# Side-chain preferences of a minibinder against tRNA dimethylallyltransferase

A tryptophan on an arginine-rich helix distinguishes the site examined here, on tRNA dimethylallyltransferase from Gammaproteobacteria. No experimental measurements were involved, and all structures and binding effects were computational predictions.

Target sequence: MQPRPPHLRDAADAGPRRDVPARTLSGASHRHRRQVVCLMGPTAAGKTAAAIRLAETFEQRGVDLVSVDSAMVFRGMDIGTAKPETDILRRFPHALIDVRDPTETFSVADFLEAADTVVAESLEAGRIPLLVGGTMLYFRAFKQGLAPMPPADPAVRADIVARACELGWPALHGELAARDPAAAAGMDPSNGRRIERALEVLTLTGRSITEFWHQPSPGAGDRLGCELVEVCLTPEPRTILHQRIAARLDAMLAAGFVDEVRALRRIPNLGAAAQSMRAVGYRQVWQHLDGEFERGELAGRIAAATRQLARRQLTWLRGWGDVAATVNTPDEAVRATAALLA

Starting 92-residue minibinder: MRKDRREKYRKYFDELINLPLFLQRFGFSKAEIAAIALAFPQKIFASFGLSPDDFEKAISSDDDDDDDFFDDDDSFFFFMMKDMLDEVFKLI

The predicted pose of the binder on its target:
């Protein structure tokens, strides 16, 4: 078996760089605004090229690139994710690339914690964190935060479990339904984990678990003391994006994408249900290698799935609300972002 | 889209995203989250005067070539909701 992170290096730390410009030392408390760039766009839009050019343009102040891509987090998934090549990543490190094995998960909460850490370090160094990607749920979690988790107490949990052992989970579900009907309505009466947690929260707070996901969370500005500079790169017309998707797919297949998935399939405990293998392209190649359809259908199926991904990303961006700039080309993205940072 | 209808959609989009993410962090399985999340849209549909049939027709469409479709408020709402749920369940 041959797992394939052959070009993996430890991701370069996207945190603050030792290389702080000299003028920052004398005026740091008054000069550098704490700005975080969010460069967002659908797959194949040219975001990586724009991000690299911005890193070059702002070399003196320093740019820390942060990947916002739910598939590039996985080691060994290089071709089908269009991950930047190893020499590009050495020159322009991206945080949050290659931080998980494909057998592992990377939740929205994991992303938020990791992104907050690297962005905070970048801002403290007087540098510009630049989040670049197309995973809009990750951008949303970064911008708006996640609802706070309700309290937990091991002694309260132990009491609930002890009562469940005596009475059965359906009886405790009945207790929950009497005290918190909203929480109980969506629960299987035999699901001990859900019932236990809902009763624990009710016991500790007197409040329904359902009230907790409505609580406001501190957004990135409040958490990090920063201003978000949001830029959307959305190529027009749509046919240009579709042509780029087709060309990228041809290149991926020629580069050995199918062989990449064969190598991934040899990894112990990696299966089709893993988070990593639900990624566009990887799902289709896996299905093909399982014999679900012939090789001649593969390119068409991946292209269709990729266009659907791009459509979803564009739908999220249309509903995103006011951003600092919406542009159609990487050149425009670079110019607009540079102007907003001046 | 009318301003107050757009703001109402945004509130429901926020709840539609927040609930599955909260439940995942709370330790619910993907199947449990799906069961809960699918029950939630019926309440939203009623508040807009929309039927569950409208939702199922919108989400059964696999046509990815009609951008003008997104200018219709109710169609935009249905596709946005489907796209949000698809993205959430892809990542949990």
């Amino acid at each position: 078996m041959q797992p394939r992170p052959p070009h993996l290096r430890d991701a370069a730390d996207a945190g603050p760089r030792r290389d702080v410009p000299a003028r920052t030392l004398s005026g740091a408390s008054h000069r550098h605004r704490r700005q975080v760039v969010c460069l967002m766009g659908p797959t194949a839009a040219g975001k990586t090229a724009a991000a690299i050019r911005l890193a070059e343009t702002f070399e003196q102040r320093g740019v820390d690139l942060v990947s916002v891509d739910s598939a590039m987090v996985f080691r060994g998934m290089d071709i089908g994710t269009a991950k930047p090549e190893t020499d590009i990543l050495r020159r322009f490190p991206h945080a949050l690339i290659d931080v998980r094995d494909p057998t592992e998960t990377f939740s929205v909460a994991d992303f938020l914690e990791a992104a907050d850490t690297v962005v905070a370090e970048s801002l403290e160094a007087g540098r510009i964190p630049l989040l670049v990607g197309g995973t809009m749920l990750y951008f949303r979690a970064f911008k708006q935060g996640l609802a706070p988790m309700p309290p937990a107490d091991p002694a309260v949990r132990a009491d609930i479990v002890a009562r469940a052992c005596e009475l059965g989970w359906p009886a405790l579900h009945g207790e929950l339904a009497a005290r918190d009907p909203a929480a109980a309505a969506g629960m299987d009466p035999s699901n001990g984990r859900r019932i236990e947690r809902a009763l624990e929260v009710l016991t500790l707070t007197g409040r329904s678990i359902t009230e907790f996901w409505h609580q406001p969370s501190p957004g990135a500005g409040d958490r990090l003391g920063c201003e978000l500079v949001e830029v959307c790169l959305t190529p027009e017309p749509r046919t240009i994006l579709h042509q780029r998707i087709a060309a990228r797919l041809d290149a991926m297949l020629a580069a050995g994408f199918v062989d990449e998935v064969r190598a991934l399939r040899r990894i112990p405990n990696l299966g089709a249900a893993a988070q990593s293998m639900r990624a566009v392209g990887y799902r289709q190649v896996w299905q093909h290698l399982d014999g679900e359809f012939e090789r001649g259908e593969l390119a068409g199926r991946i292209a269709a799935a990729t266009r659907q991904l791009a459509r979803r990303q564009l739908t999220w961006l249309r509903g995103w609300g006011d951003v600092a700039a919406t542009v159609n080309t990487p050149d425009e993205a670079v110019r607009a972002t540079a102007a907003l940072l001046a | 889209m009318r301003k107050d209808r757009r703001e109402k959609y945004r509130k429901y989009f926020d709840e539609l995203i927040n609930l599955p993410l909260f439940l995942q962090r709370f330790g619910f399985s993907k199947a449990e989250i799906a069961a809960i999340a699918l029950a939630f849209p019926q309440k939203i549909f009623a508040s807009f005067g929309l039927s569950p049939d409208d939702f199922e027709k919108a989400i059964s469409s696999d046509d990815d070539d009609d951008d003008d479709f997104f200018d219709d408020d109710d169609s935009f709402f249905f596709f946005m909701m489907k796209d949000m749920l698809d993205e959430v369940f892809k990542l949990i």

In the starting model, the binder's helix 4 lay against that tryptophan, target Trp316, while its helix 1 ran past target Leu137, Arg140, Met149 and Trp213. Each mutant was made from, and compared with, the best design so far, called the baseline. All mutations were in the binder.

(1) Introducing Asn18Pro/Asp64Leu/Glu87Gln greatly lowered predicted affinity, and the baseline was kept. The mutant could not be placed reliably. Asn18 had hydrogen-bonded to target Arg140, Asp64 had paired with target Arg307, and Glu87 had rested on target Leu137 and Trp316. Proline may have disrupted helix 1, although its effect was not isolated.

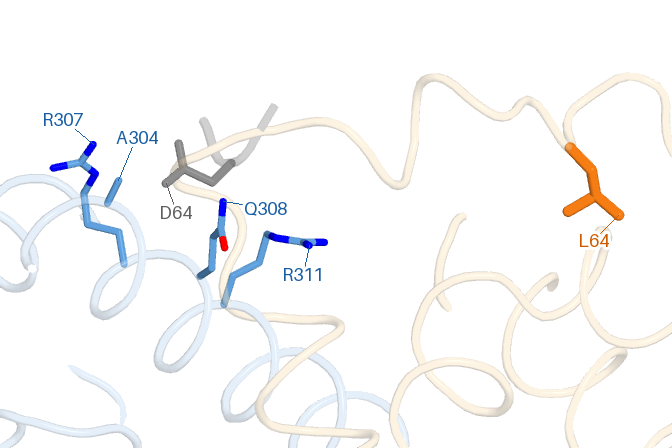
Asp64Leu near target Arg307 and Arg311, with the old side chain gray, the new one orange and target residues blue. Each close-up shows one of several predicted models, with close polar atoms joined by dashes; the description keeps to bonds found in a majority of the models.

(2) Arg25Val/Lys30Trp was predicted to weaken the interaction severely, left no dependable binding mode, and was discarded. Valine probably could not reproduce Arg25's reach to target Ala109, Leu146 and Met149, or its hydrogen bond to the target Ala147 backbone. Removing Lys30's positive charge from beside target Arg278 did not compensate.

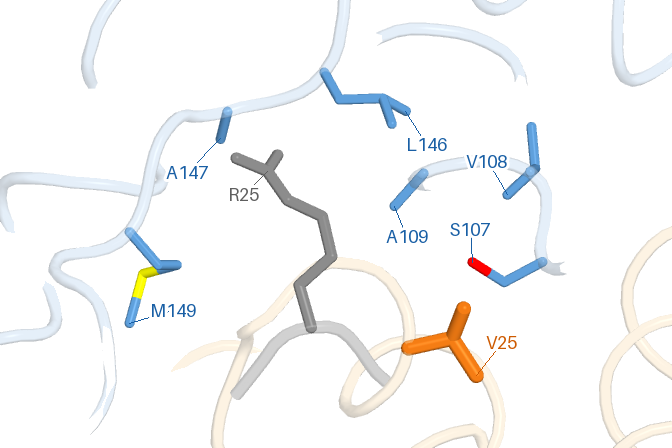
Arg25Val near target Ala109, Leu146, Ala147 and Met149.

(3) With Arg10Lys/Asp14Gln/Glu15Asp, the binder was expected to bind much as before, and the baseline stood. Gln14 gave up the salt bridge to target Arg140, suggesting that it was dispensable. Position 15 moved from target His214 to Trp213, and position 10 lost only marginal contacts.

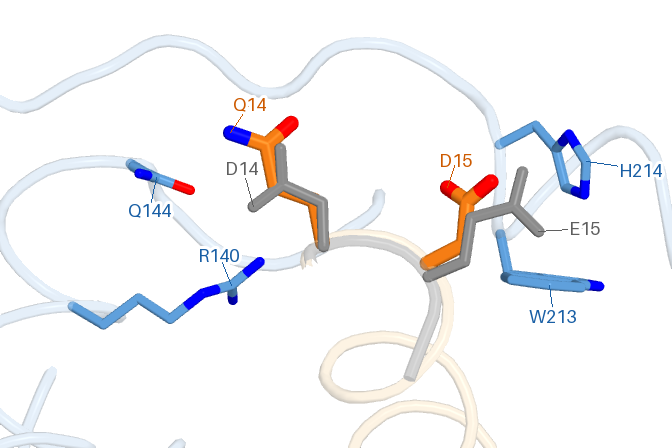
Asp14Gln/Glu15Asp near target Arg140, Gln144, Trp213 and His214.

(4) Introducing Asp64Glu/Lys90Phe left predicted affinity about level, and the pair was not adopted. Position 64 lost its salt bridge to target Arg307. Phe90 kept a backbone hydrogen bond to target Arg278, lay against Arg278 and Ala279, and removed a like charge near target Arg312. These effects may have been small or mutually cancelling.

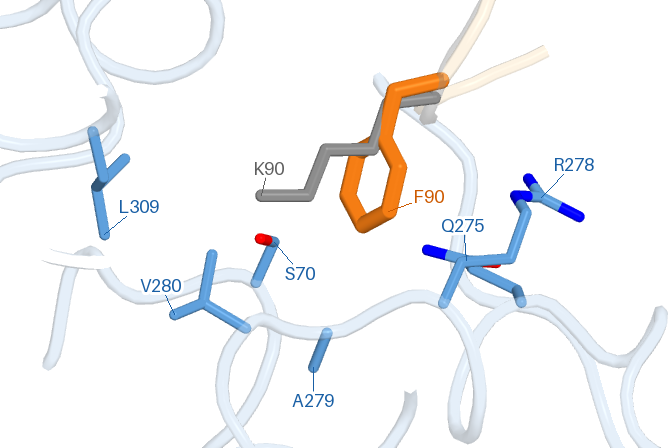
Lys90Phe near target Gln275, Arg278 and Ala279.

(5) Phe26Glu/Val88Asp sharply weakened the modelled interaction, gave no credible complex, and was dropped. Phe26 had nestled among target Met149, Pro150, Arg197, Val201 and Ile209, and Val88 against target Leu137. Burying carboxylates on these mostly nonpolar surfaces was probably costly.

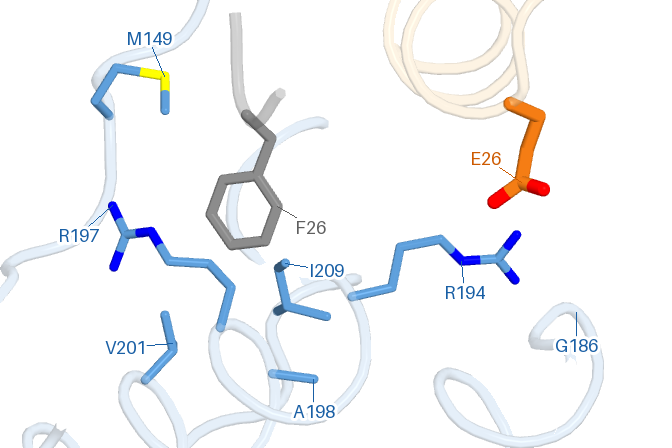
Phe26Glu near target Met149, Arg197, Val201 and Ile209.

(6) With Leu19Tyr/Phe28Tyr/Phe79Tyr, the binder was predicted to bind more readily, and this mutant became the baseline. Tyr19 and Tyr28 preserved contacts with target Trp213 and Arg194, respectively. Whereas Phe79 had grazed target Arg311, Tyr79 hydrogen-bonded to it and leaned on target Arg312 and Thr315. A ring with a polar tip plausibly suited these arginines, but no single tyrosine could be credited. The binder also shifted, bringing its Phe13 onto target Leu137, Arg140 and Trp316.

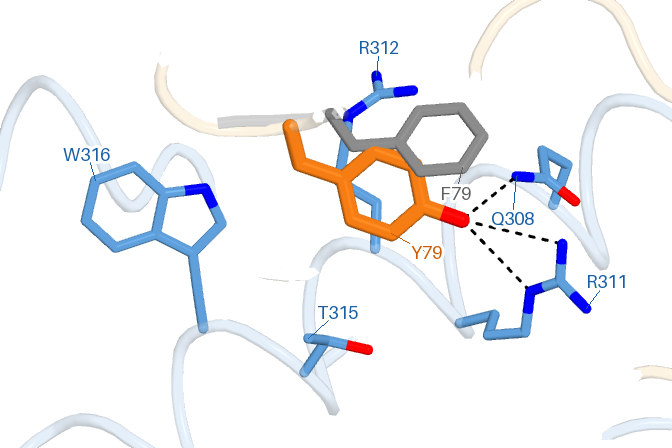
Phe79Tyr near target Arg311, Arg312 and Thr315.

(7) Introducing Asp14Glu/Ile17Phe/Ser75Leu lowered computed affinity, so the baseline remained. Glu14 formed a salt bridge with target Arg140, Phe17 added that arginine to isoleucine's contacts with target Leu137, Ala141 and Leu146, and Leu75 stayed peripheral. The binder shifted and its Phe22 left target Phe212, but the contacts did not clearly explain the decline.

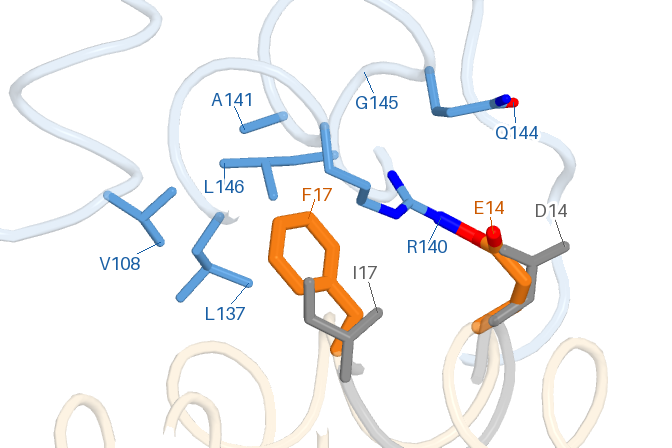
Asp14Glu/Ile17Phe near target Leu137, Arg140, Ala141 and Leu146.

(8) Phe13Lys/Leu21Phe/Gly27Ala greatly weakened the predicted interaction and was set aside, with no trustworthy placement. Lysine put a charge where Phe13 had covered target Leu137 and Trp316, beside the positive Arg140. That was a plausible cause, although added bulk at position 21, against target Ala109, or a stiffer loop at position 27 could have contributed.

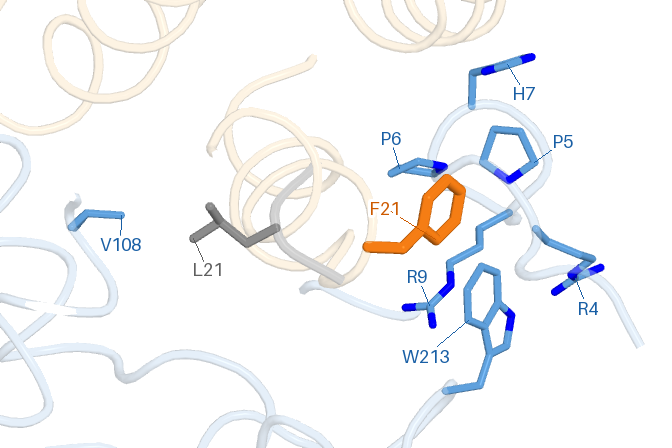
Leu21Phe near target Pro5, Pro6, Val108 and Trp213.

(9) With Leu21Ala/Phe40Asp/Lys82His, the binder was expected to bind far less readily, and the mutant, whose position was unresolved, was rejected. Alanine shortened a side chain that had met target Ala109, while histidine replaced a charge near target Arg312. Phe40 had no stable target contact, so aspartate there may have disturbed the binder's own fold.

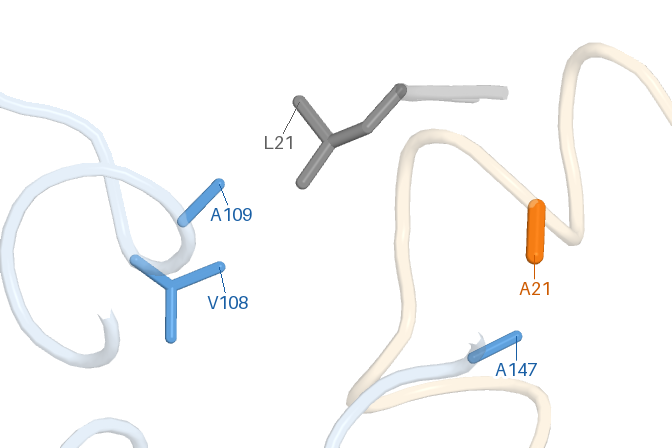
Leu21Ala near target Val108, Ala109 and Ala147.

(10) Introducing Asp72Gln/Met80Ile/Glu87Val cut predicted affinity steeply, leaving no reliable complex and the baseline unchanged. Asp72 had formed a salt bridge with target Arg318, and Met80 had lain on target Trp316. Glu87 had fitted against target Ser107, Val108 and Leu137, making a hydrogen bond to the Val108 backbone that a valine side chain cannot supply. Any of these changes could have mattered.

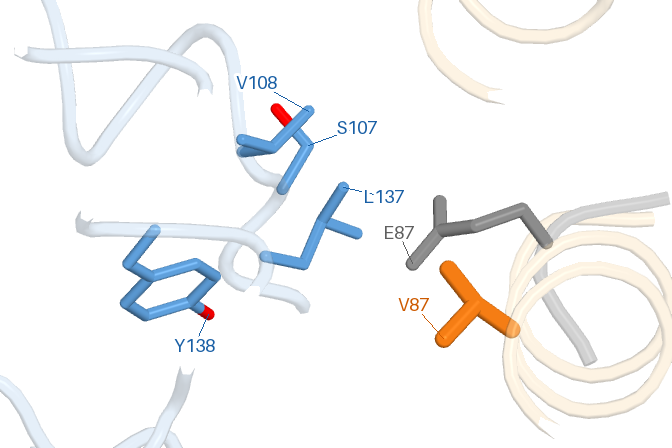
Glu87Val near target Ser107, Val108, Leu137 and Tyr138.

(11) Asp14Ser/Arg25Gln greatly strengthened the predicted interaction, and both mutations joined the baseline. Arg25 had by then come close to the like-charged target Arg197. Gln25 kept the backbone hydrogen bond to that arginine, added another through its side chain, and touched target Pro150 as well as Met149. Position 14 stayed marginal. Exchanging repulsion for a hydrogen bond, which valine could not have formed, was a likely explanation, though not an isolated one. As the binder shifted, Tyr28 gained a hydrogen bond to target Arg194 and Tyr79 lost its bond to target Arg311.

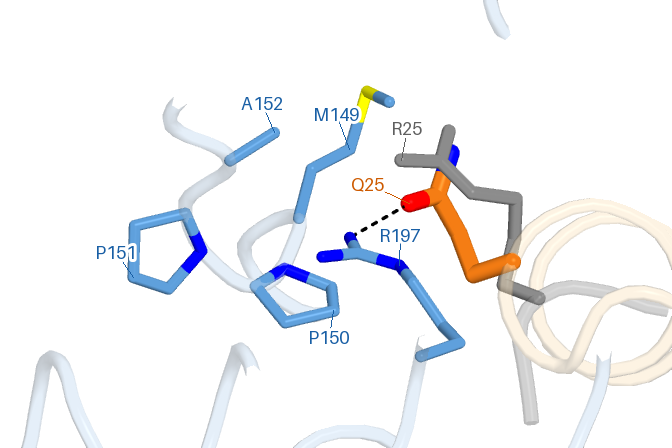
Arg25Gln near target Met149, Pro150 and Arg197.

(12) With Lys82Leu/Asp83Val, the binder was predicted to bind much less readily, and neither mutation was kept. Leu82 removed a like charge near target Arg312 but made no lasting contact. Val83 met target Arg312 and Thr315, forfeiting aspartate's contact with target Leu137 and hydrogen bond to Trp316. The binder moved and its Phe13 also left those two residues, suggesting that Asp83 had helped hold it in register.

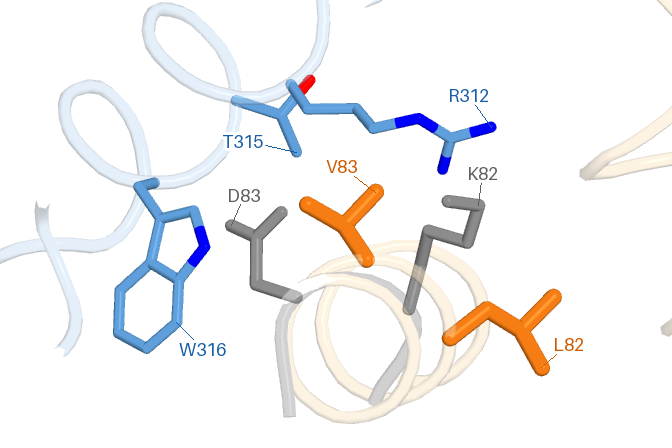
Lys82Leu/Asp83Val near target Arg312, Thr315 and Trp316.

(13) Introducing Asp62Glu/Lys90His lowered computed affinity sharply, and the baseline held. Position 62 had no consistent target contact in either form. Lys90 had hydrogen-bonded to target Tyr138 and the Phe106 backbone, whereas the shorter histidine merely rested on target Arg278. Those bonds had been absent from the starting design, which may explain why phenylalanine was tolerated earlier.

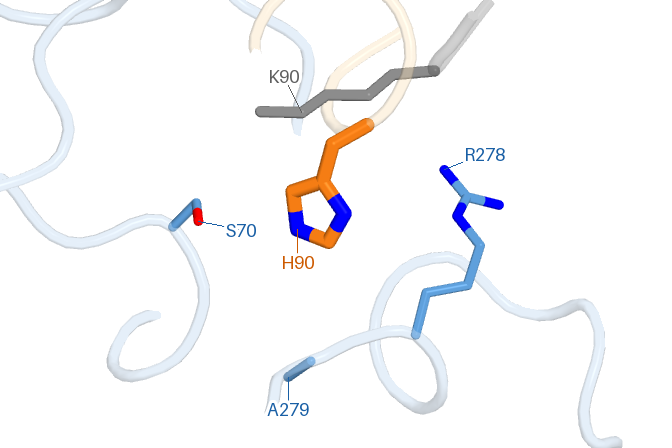
Lys90His near target Ser70, Arg278 and Ala279.

(14) Asp67Ser/Lys90His also weakened the modelled interaction severely and was discarded. His90 again lacked lysine's hydrogen bonds and only brushed target Arg278, while position 67 remained disengaged. Two similar losses with different companion mutations pointed to Lys90His as the cause.

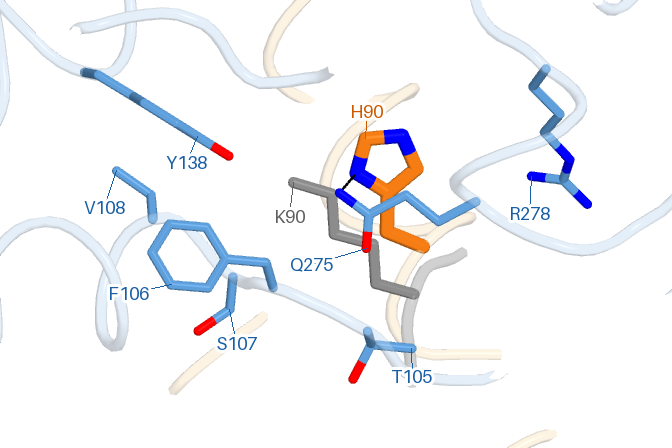
Lys90His near target Phe106, Tyr138, Gln275 and Arg278.

(15) With Glu32Asn/Asp86Ala/Lys90Met, the binder was expected to bind far less readily; it had no convincing placement and was not retained. Methionine approximates lysine's length without its ammonium group, consistent with a need for hydrogen-bond donors at position 90. However, Glu32 had hydrogen-bonded to target Asn191, and Asp86 had skirted target Arg278, so the cause remained uncertain.

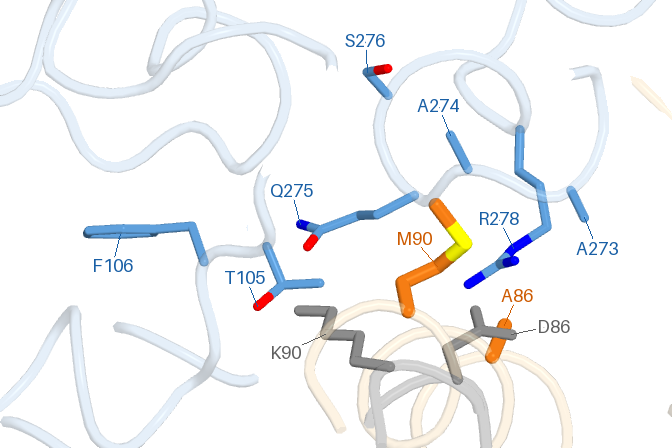
Asp86Ala/Lys90Met near target Phe106, Gln275 and Arg278.

(16) Introducing Phe13Leu/Glu87Met greatly reduced predicted affinity and gave no well-defined complex, so the baseline stayed. Leucine probably covered target Leu137 and Trp316 less fully than the ring had, and methionine could hardly replace glutamate's hydrogen bond to the target Val108 backbone.

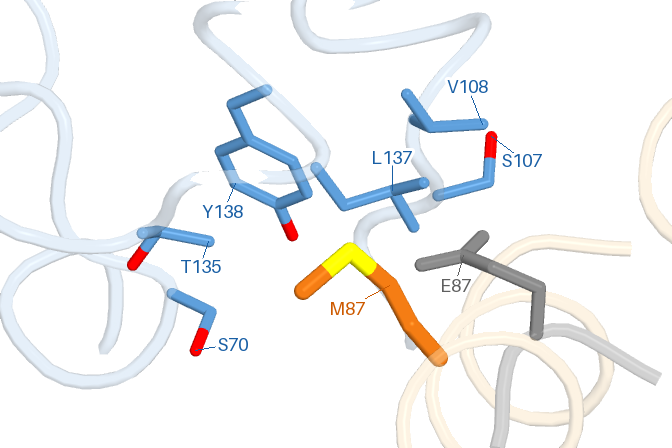
Glu87Met near target Ser107, Val108, Leu137 and Tyr138.

(17) Phe13Ser/Phe70His/Phe76Asp weakened the computed interaction by a large margin and was not carried forward. Ser13 hydrogen-bonded to target Arg140 instead of covering Leu137 and Trp316, and His70 lost contact with target Arg311. Where Phe76 had spanned target Thr315, Trp316 and Gly319, aspartate scarcely reached Thr315. New salt bridges from binder Asp62 and Asp63 to target Arg307 and Arg238 apparently could not offset the lost aromatic packing.

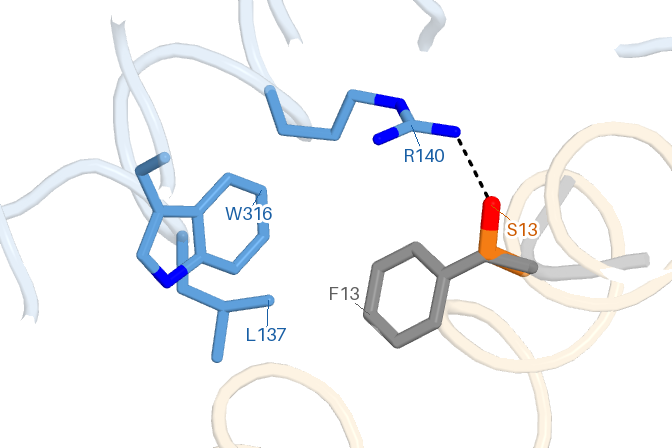
Phe13Ser near target Leu137, Arg140 and Trp316.

The best design was mutant 11, carrying Asp14Ser/Leu19Tyr/Arg25Gln/Phe28Tyr/Phe79Tyr. Its interface was modelled with confidence, and its predicted binding far exceeded that of the starting design.

Final sequence: MRKDRREKYRKYFSELINYPLFLQQFGYSKAEIAAIALAFPQKIFASFGLSPDDFEKAISSDDDDDDDFFDDDDSFFFYMMKDMLDEVFKLI

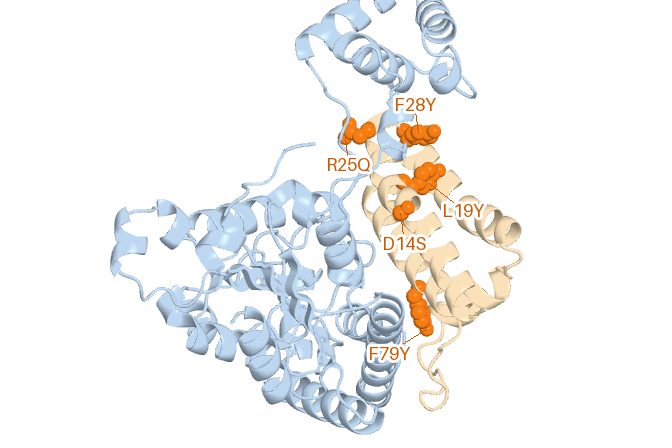
The final complex, with the target pale blue, the binder pale orange and the side chains that differ from the start as orange spheres.

Overall, the predictions favored a hydrophobic center edged by precise hydrogen bonds. Binder Phe13, Ile17, Phe76 and Met80 covered the patch around target Leu137 and Trp316, with aromatic rings apparently preferred at 13 and 76, while binder Tyr19, Phe22 and Phe26 covered target Trp213 and Ile209. On helix 4, the models favored Asp83 for target Trp316, Glu87 for the target Val108 backbone, and the long donor Lys90 for target Phe106 and Tyr138. Beside target arginines, they favored neutral polar side chains, namely glutamine at 25 and tyrosine at 28 and 79.

The predictions disfavored charges at hydrophobic positions, proline within helix 1, and the loss of helix 4's hydrogen-bonding groups. Extra salt bridges did not ensure improvement, despite the site's many arginines. Because every mutant combined several mutations, these single-position preferences remained inferences.